# Refining a Minibinder Against a LuxR-Type Domain Protein

The surface covered by the binder lay along a helix and nearby loops of an HTH luxR-type domain-containing protein from Gammaproteobacteria. It mixed positively charged lysines and arginines with leucine, methionine and cysteine side chains. All structures and binding outcomes described here were computed, and none was measured.

Target sequence: MPAGNHEIKCMACGLNCPIEAEEKMERSLCGERKFSVWPDKNYFFKRAVNDLVFREITCFLPEGMVVVDFSLDNILYFLHEEWAEKLQETGLKVILLADKSMLPMANFWMLRSGLLWSVVEVNDSLSSLIKKIKRIMLGRNLRCRRTPSLTEREMKTLRLLADGHSSQDIARIMACDTRSVYRFQYSLCKKFGGLNRLRELRFRHNIPALD

Starting binder, 66 residues: STEARDAAEMARIFRQLDARYFRLEKRFDKTGDPELERQMEETDDEAIDIRFEPPEYAVRLRRRRQ

The binder initially met this surface with two helices. On the first, Asp18 and Asp29 formed salt bridges with target Arg140 and Arg145, respectively, while Tyr21 hydrogen-bonded to target Arg135 and rested against Arg140. On the second, Asp44 paired with target Arg135 and Arg140, and Asp45 with target Lys131. Binder Ala47, Ile48 and Phe52 together covered target Cys59, Lys134, Met137 and Leu138.

Each candidate was made from the best design so far, called the current lead, beginning with this starting binder.

## Candidate 1

Binder Asp44 to Asn, together with Arg51 to Gln, was predicted to be very harmful. Asp44 had bridged target Arg135 and Arg140 and touched Leu138, whereas Arg51 had only grazed target Cys59. The candidate could not be placed reliably on the target. Asparagine keeps aspartate's size but lacks its charge, so the lost salt bridges were the likelier cause, although neither change was isolated.

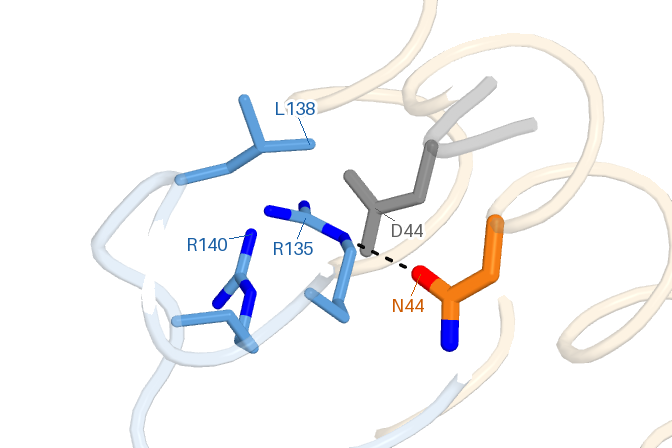
Binder Asp44 to Asn near target Arg135, Leu138 and Arg140, with the old side chain in gray, the new one in orange and target residues in blue. Each close-up shows one of several predicted models, with close polar atoms joined by dashes; some don't hold up in repeat predictions, and the text doesn't count them.

## Candidate 2

Changing binder Arg5 to Glu was predicted to be harmless but brought no gain. Neither side chain, early in the first helix, made steady contact with the target, which probably explained why a charge reversal mattered so little. Elsewhere, binder Ile48 lost contact with target Leu138. The change was not kept.

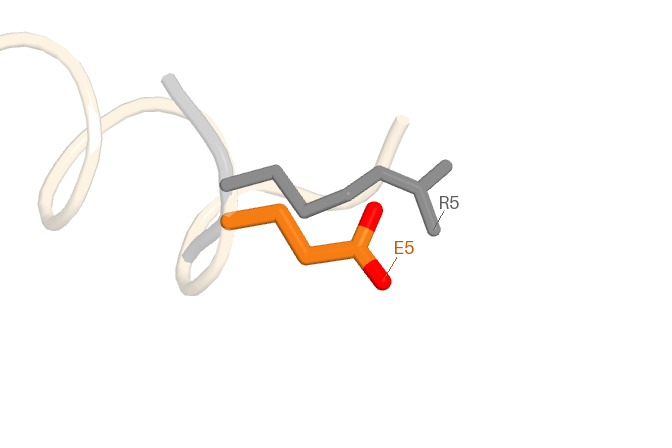
Binder Arg5 to Glu, with no target residue close enough to be drawn.

## Candidate 3

This candidate combined binder Asp44 to Val with Phe52 to Ala, and the predicted harm was large. No dependable bound arrangement emerged. Valine could not replace the salt bridges to target Arg135 and Arg140, and alanine lacked the ring that had covered target Cys59, Lys134 and Met137. Either loss might have been responsible.

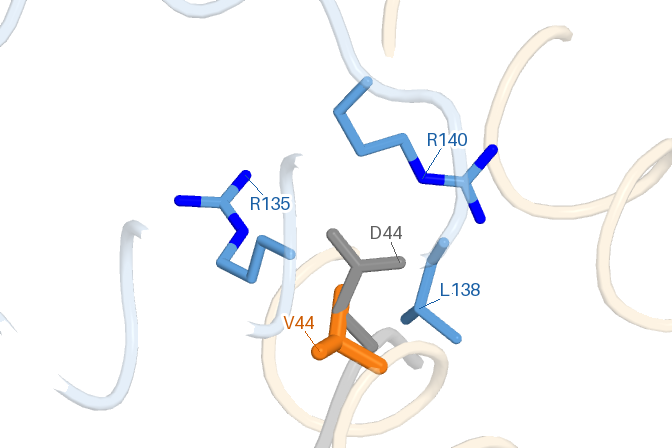
Binder Asp44 to Val, laid onto the earlier design's pose, beside target Arg135, Leu138 and Arg140.

## Candidate 4

Binder Asp29 to Asn came out as harmless in the prediction, leaving the current lead in place. The aspartate had formed a salt bridge from the first helix to target Arg145, while asparagine found no steady partner. That bridge apparently contributed little, as often happens when water competes for a pair of charges.

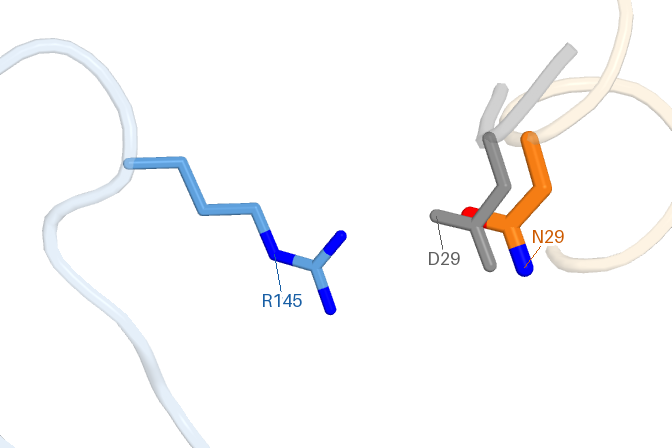
Binder Asp29 to Asn beside target Arg145.

## Candidate 5

Together, binder Asp18 to Thr, Ile48 to Ala and Phe52 to Leu were predicted to be severely harmful. The first removed the charge that had paired with target Arg140. The others shrank the side chains covering target Cys59, Lys134, Met137 and Leu138. The binder's position became uncertain, and the effects of lost charge and lost nonpolar bulk could not be separated.

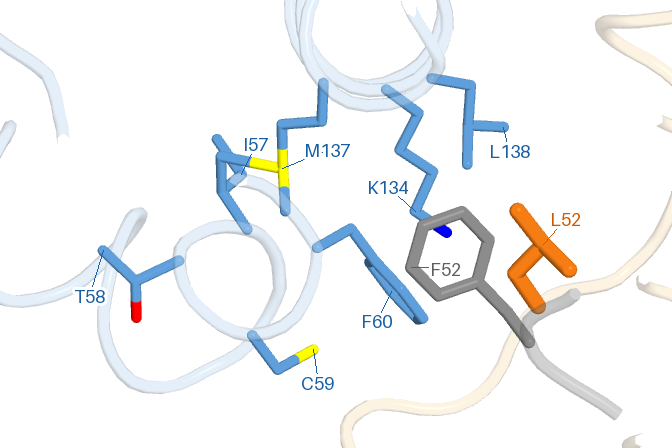
Binder Phe52 to Leu among target residues including Cys59, Lys134, Met137 and Leu138.

## Candidate 6

Binder Phe28 to Gln and Ala47 to Val made a harmful pair in the prediction. Phe28 had only brushed target Arg145, while Ala47 had sat against target Leu138. A branched valine might have crowded that spot, or the aromatic ring might have mattered more than its light contact suggested. Without a trustworthy model of the complex, the cause stayed open.

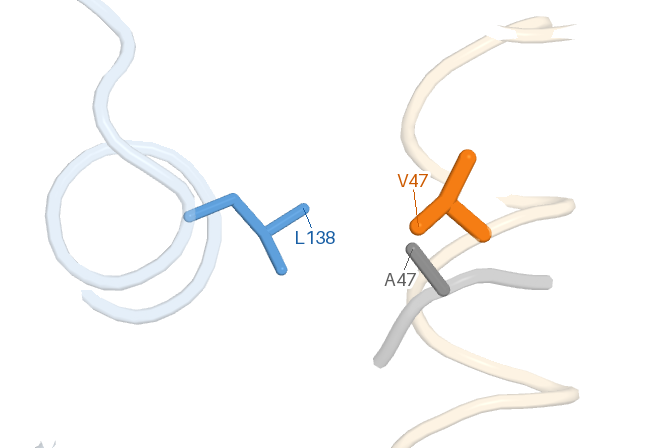
Binder Ala47 to Val next to target Leu138.

## Candidate 7

Changing binder Glu41 to Trp, in the second helix, was predicted to be helpful. Glutamate had scarcely reached target Arg135, but tryptophan packed against it. A broad indole ring can lie along an arginine and interact with its positive charge, a plausible source of the gain. Meanwhile, target Leu138 gained contact with binder Phe14 and lost it with binder Ala47. This candidate became the current lead.

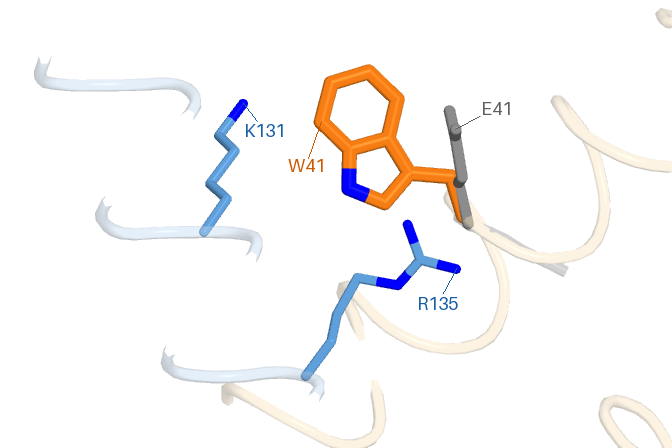
Binder Glu41 to Trp near target Lys131 and Arg135.

## Candidate 8

With binder Glu35 to Asp, Phe52 to Trp and Glu53 to Thr, the predicted effect was very harmful. Of the original residues, only Phe52 had steadily touched the target, at Cys59, Lys134 and Met137. The candidate had no well-defined placement, so contacts could not show whether the larger ring, the other changes or their combination was responsible.

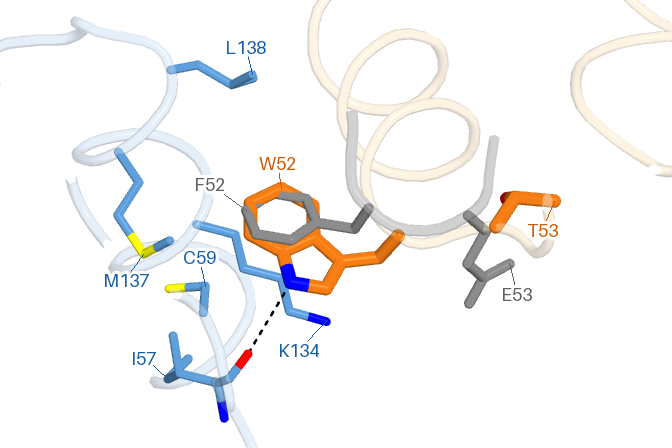
Binder Phe52 to Trp and Glu53 to Thr, with target Ile57, Cys59, Lys134, Met137 and Leu138.

## Candidate 9

Binder Phe52 to Trp and Glu53 to Thr, this time with Glu35 intact, were again predicted to be very harmful. The binder's placement remained unresolved, so the previous result had not required the change at position 35. Glu53 lay in a binder loop without a steady target partner, but replacing it beside an enlarged ring might have disturbed the local shape or reduced attraction to the positive surface.

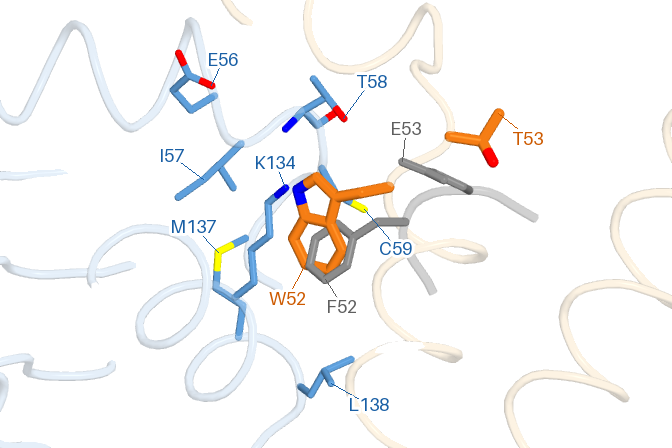
Binder Phe52 to Trp and Glu53 to Thr near target Glu56 through Cys59, Lys134, Met137 and Leu138.

## Candidate 10

The combination of binder Phe22 to Trp, Arg51 to Val and Phe52 to Trp was predicted to be harmful. Trp22 only skimmed target Gly139 and Arg140. Trp52 kept the contacts with target Lys134 and Met137 but exchanged Cys59 for Leu138. In the current lead, Arg51 had leaned on target Leu138, which the shorter valine hardly reached. Binder Asp44 and Ile48 also lost that leucine. Poorer coverage of it might have contributed.

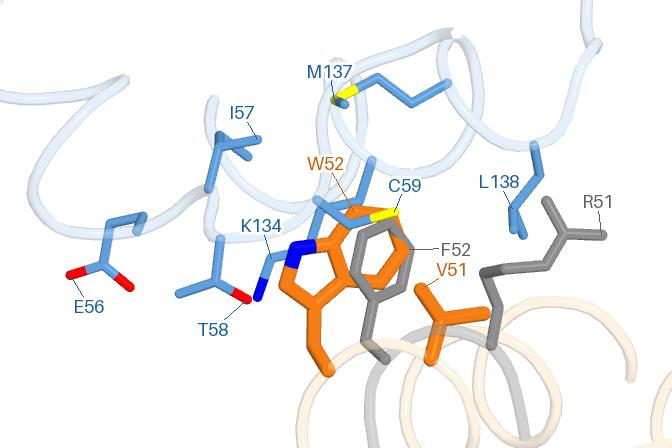
Binder Phe52 to Trp and Arg51 to Val, with target residues including Cys59, Lys134, Met137 and Leu138.

## Candidate 11

The combination of binder Phe22 to Trp, Phe52 to Trp and Pro55 to Ala was predicted to be helpful. Trp22 lay against target Arg140, where phenylalanine had made no steady contact, and Trp52 covered target Lys134, Met137 and Leu138. Position 55, in the binder's third helix, had no steady partner before or after. Binder Glu25 gained a salt bridge to target Arg145, while binder Asp44 and Ile48 again lost target Leu138.

Unlike Candidate 10, this design retained Arg51 and carried Ala55, so either or both could have made the difference. Tryptophan at position 52 was evidently acceptable in some settings. All three changes passed into the current lead.

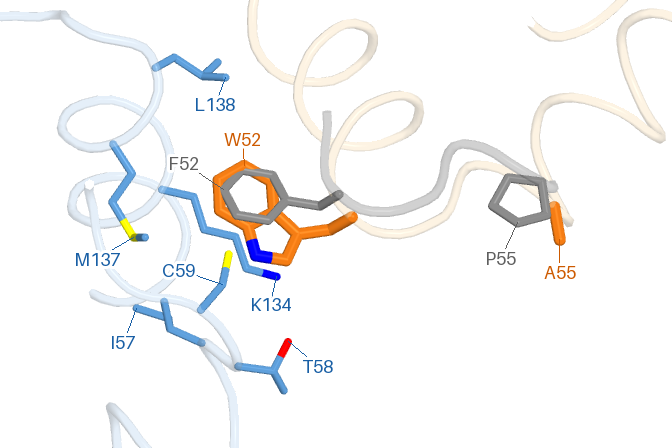
Binder Phe52 to Trp and Pro55 to Ala, with target Ile57 through Cys59, Lys134, Met137 and Leu138.

## Candidate 12

For binder Asp44 to Phe with Ala47 to Lys, the prediction was one of severe harm. Asp44 had touched target Arg135 and paired with Arg140, and Ala47 had lightly met target Leu138. No reliable complex was obtained. Removing an acid and adding a base near these arginines probably worsened the charge match, and the added bulk might have interfered too.

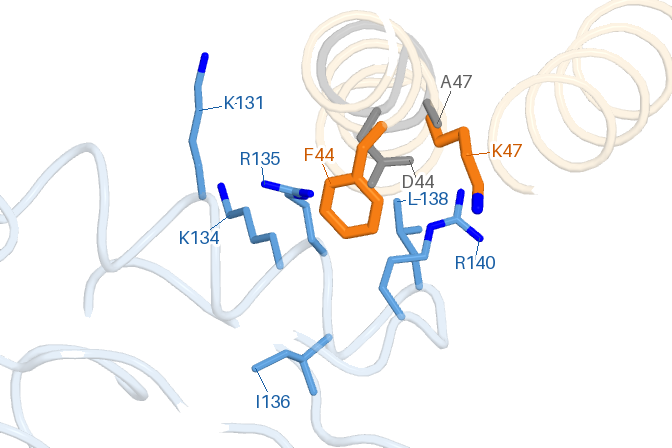
Binder Asp44 to Phe and Ala47 to Lys, laid onto the earlier design's pose, near target residues including Arg135, Leu138 and Arg140.

## Candidate 13

Binder Ala7 to Met and Asp45 to Gly were jointly predicted to be helpful. Position 7 made no steady target contact with either side chain, and glycine gave up the salt bridge to target Lys131. However, binder Trp41 now packed against target Lys131 and Lys132 and formed a backbone hydrogen bond with Lys131. Binder Trp22 and Arg51 lost their packing against target Arg140 and Leu138, respectively.

Positions 41 and 45 lay about one helical turn apart, so removing a side chain might have given the tryptophan room to settle. Neither change was tested alone, and both entered the current lead.

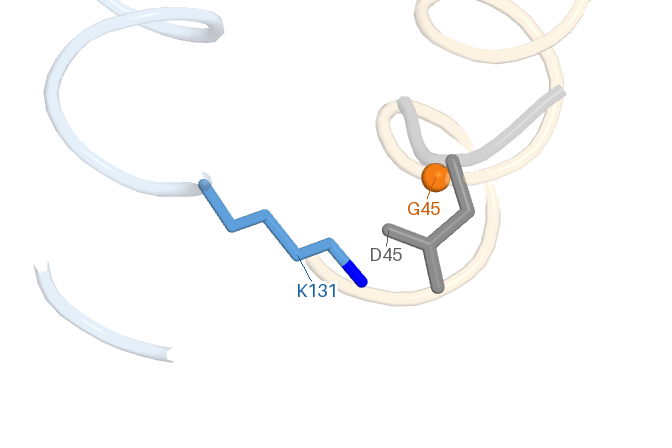
Binder Asp45 to Gly beside target Lys131.

## Candidate 14

Changing binder Tyr21 to Lys and Asp44 to Leu was predicted to be highly harmful. Tyr21 had rested on target Arg140, and Asp44 had bridged target Arg135 and Arg140. The candidate found no convincing position, perhaps because those arginines now faced another positive charge and had lost an acidic partner.

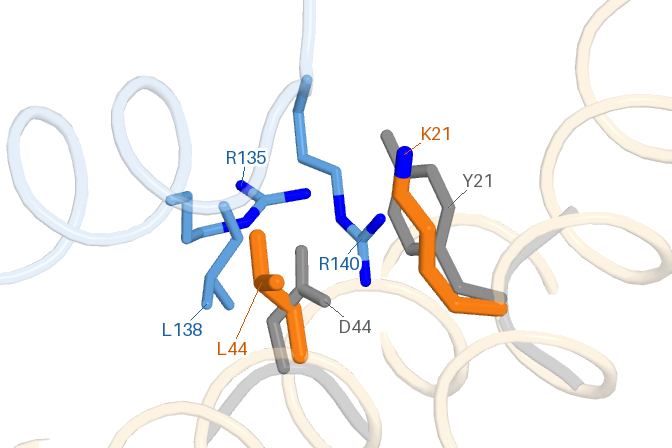
Binder Asp44 to Leu and Tyr21 to Lys, laid onto the earlier design's pose, with target Arg135, Leu138 and Arg140.

## Candidate 15

Binder Ile48 to Leu was predicted to be very harmful. Isoleucine had packed against target Lys131 and Lys134, and leucine kept those contacts while adding Arg135 and Leu138. Binder Arg51 regained target Leu138, but binder Trp52 lost target Cys59. These contacts did not readily explain so large a penalty. Leucine branches farther from the backbone than isoleucine, which might have altered the fit of the second helix.

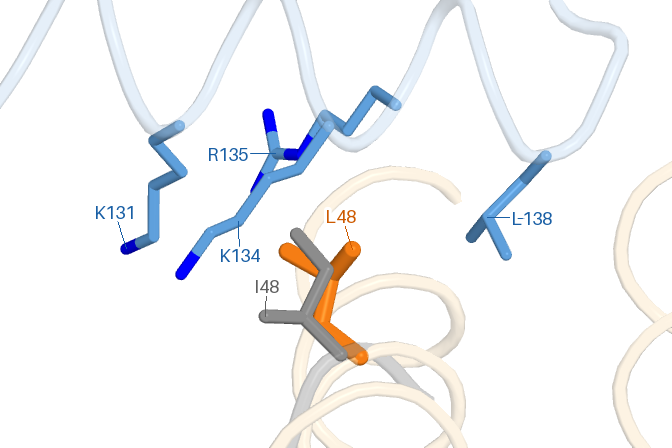
Binder Ile48 to Leu among target Lys131, Lys134, Arg135 and Leu138.

## Candidate 16

Binder Phe28 to Lys, Asp44 to Glu and Arg51 to Ala were, as a group, strongly harmful in the prediction. Phe28 had by now packed against target Arg145, Asp44 had bridged target Arg135 and Arg140, and Arg51 had made only glancing contacts. The new binding geometry was uncertain. Lysine might have been repelled by target Arg145, and glutamate, though still acidic, might have been too long for aspartate's place.

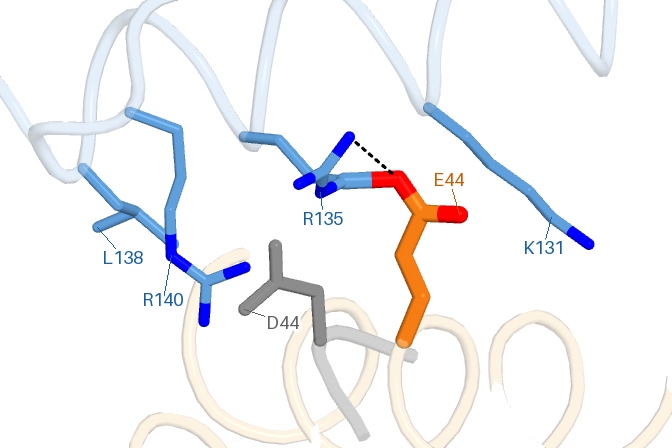
Binder Asp44 to Glu near target Lys131, Arg135, Leu138 and Arg140.

## The resulting design

Candidate 13 was the best overall and was predicted to be a large improvement on the starting binder. It carried Ala7 to Met, Phe22 to Trp, Glu41 to Trp, Asp45 to Gly, Phe52 to Trp and Pro55 to Ala, and its interface was modelled with confidence.

Final sequence: STEARDMAEMARIFRQLDARYWRLEKRFDKTGDPELERQMWETDGEAIDIRWEPAEYAVRLRRRRQ

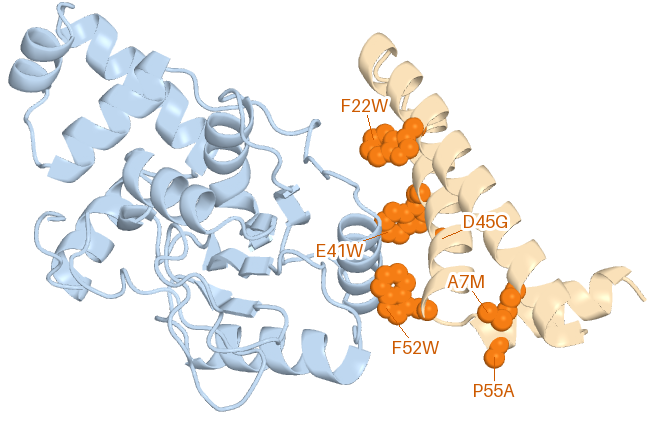
The whole final complex, with the target in pale blue, the binder in pale orange and side chains that differ from the start as orange spheres.

## What this target wanted from a binder

The predictions favored a combination of acidic and aromatic side chains against this positive surface. On the binder's second helix, Trp41 lay against target Ser128, Lys131, Lys132 and Arg135, and its introduction was the only change that helped when made alone. Binder Asp44 paired with target Arg135 and Arg140, and binder Ile48 fitted against target Lys131 and Lys134. An aromatic ring at binder position 52, finally tryptophan, covered target Cys59, Lys134, Met137 and Leu138.

The first helix supported these contacts, with Phe14 on target Leu138, Asp18 and Tyr21 on target Arg140, and Phe28 and Asp29 on target Arg145. Not every salt bridge appeared necessary, since those of binder Asp29 and Asp45 could each be lost without net predicted harm.

The predictions argued against replacing binder Ile48, even with leucine. They also disfavored every candidate that replaced binder Asp44, shrank position 52, enlarged Ala47 or introduced lysine near the target's arginines, although those changes always came with others. The favored binder kept a short acid between the arginines and flanked it with closely fitting aromatic and nonpolar side chains.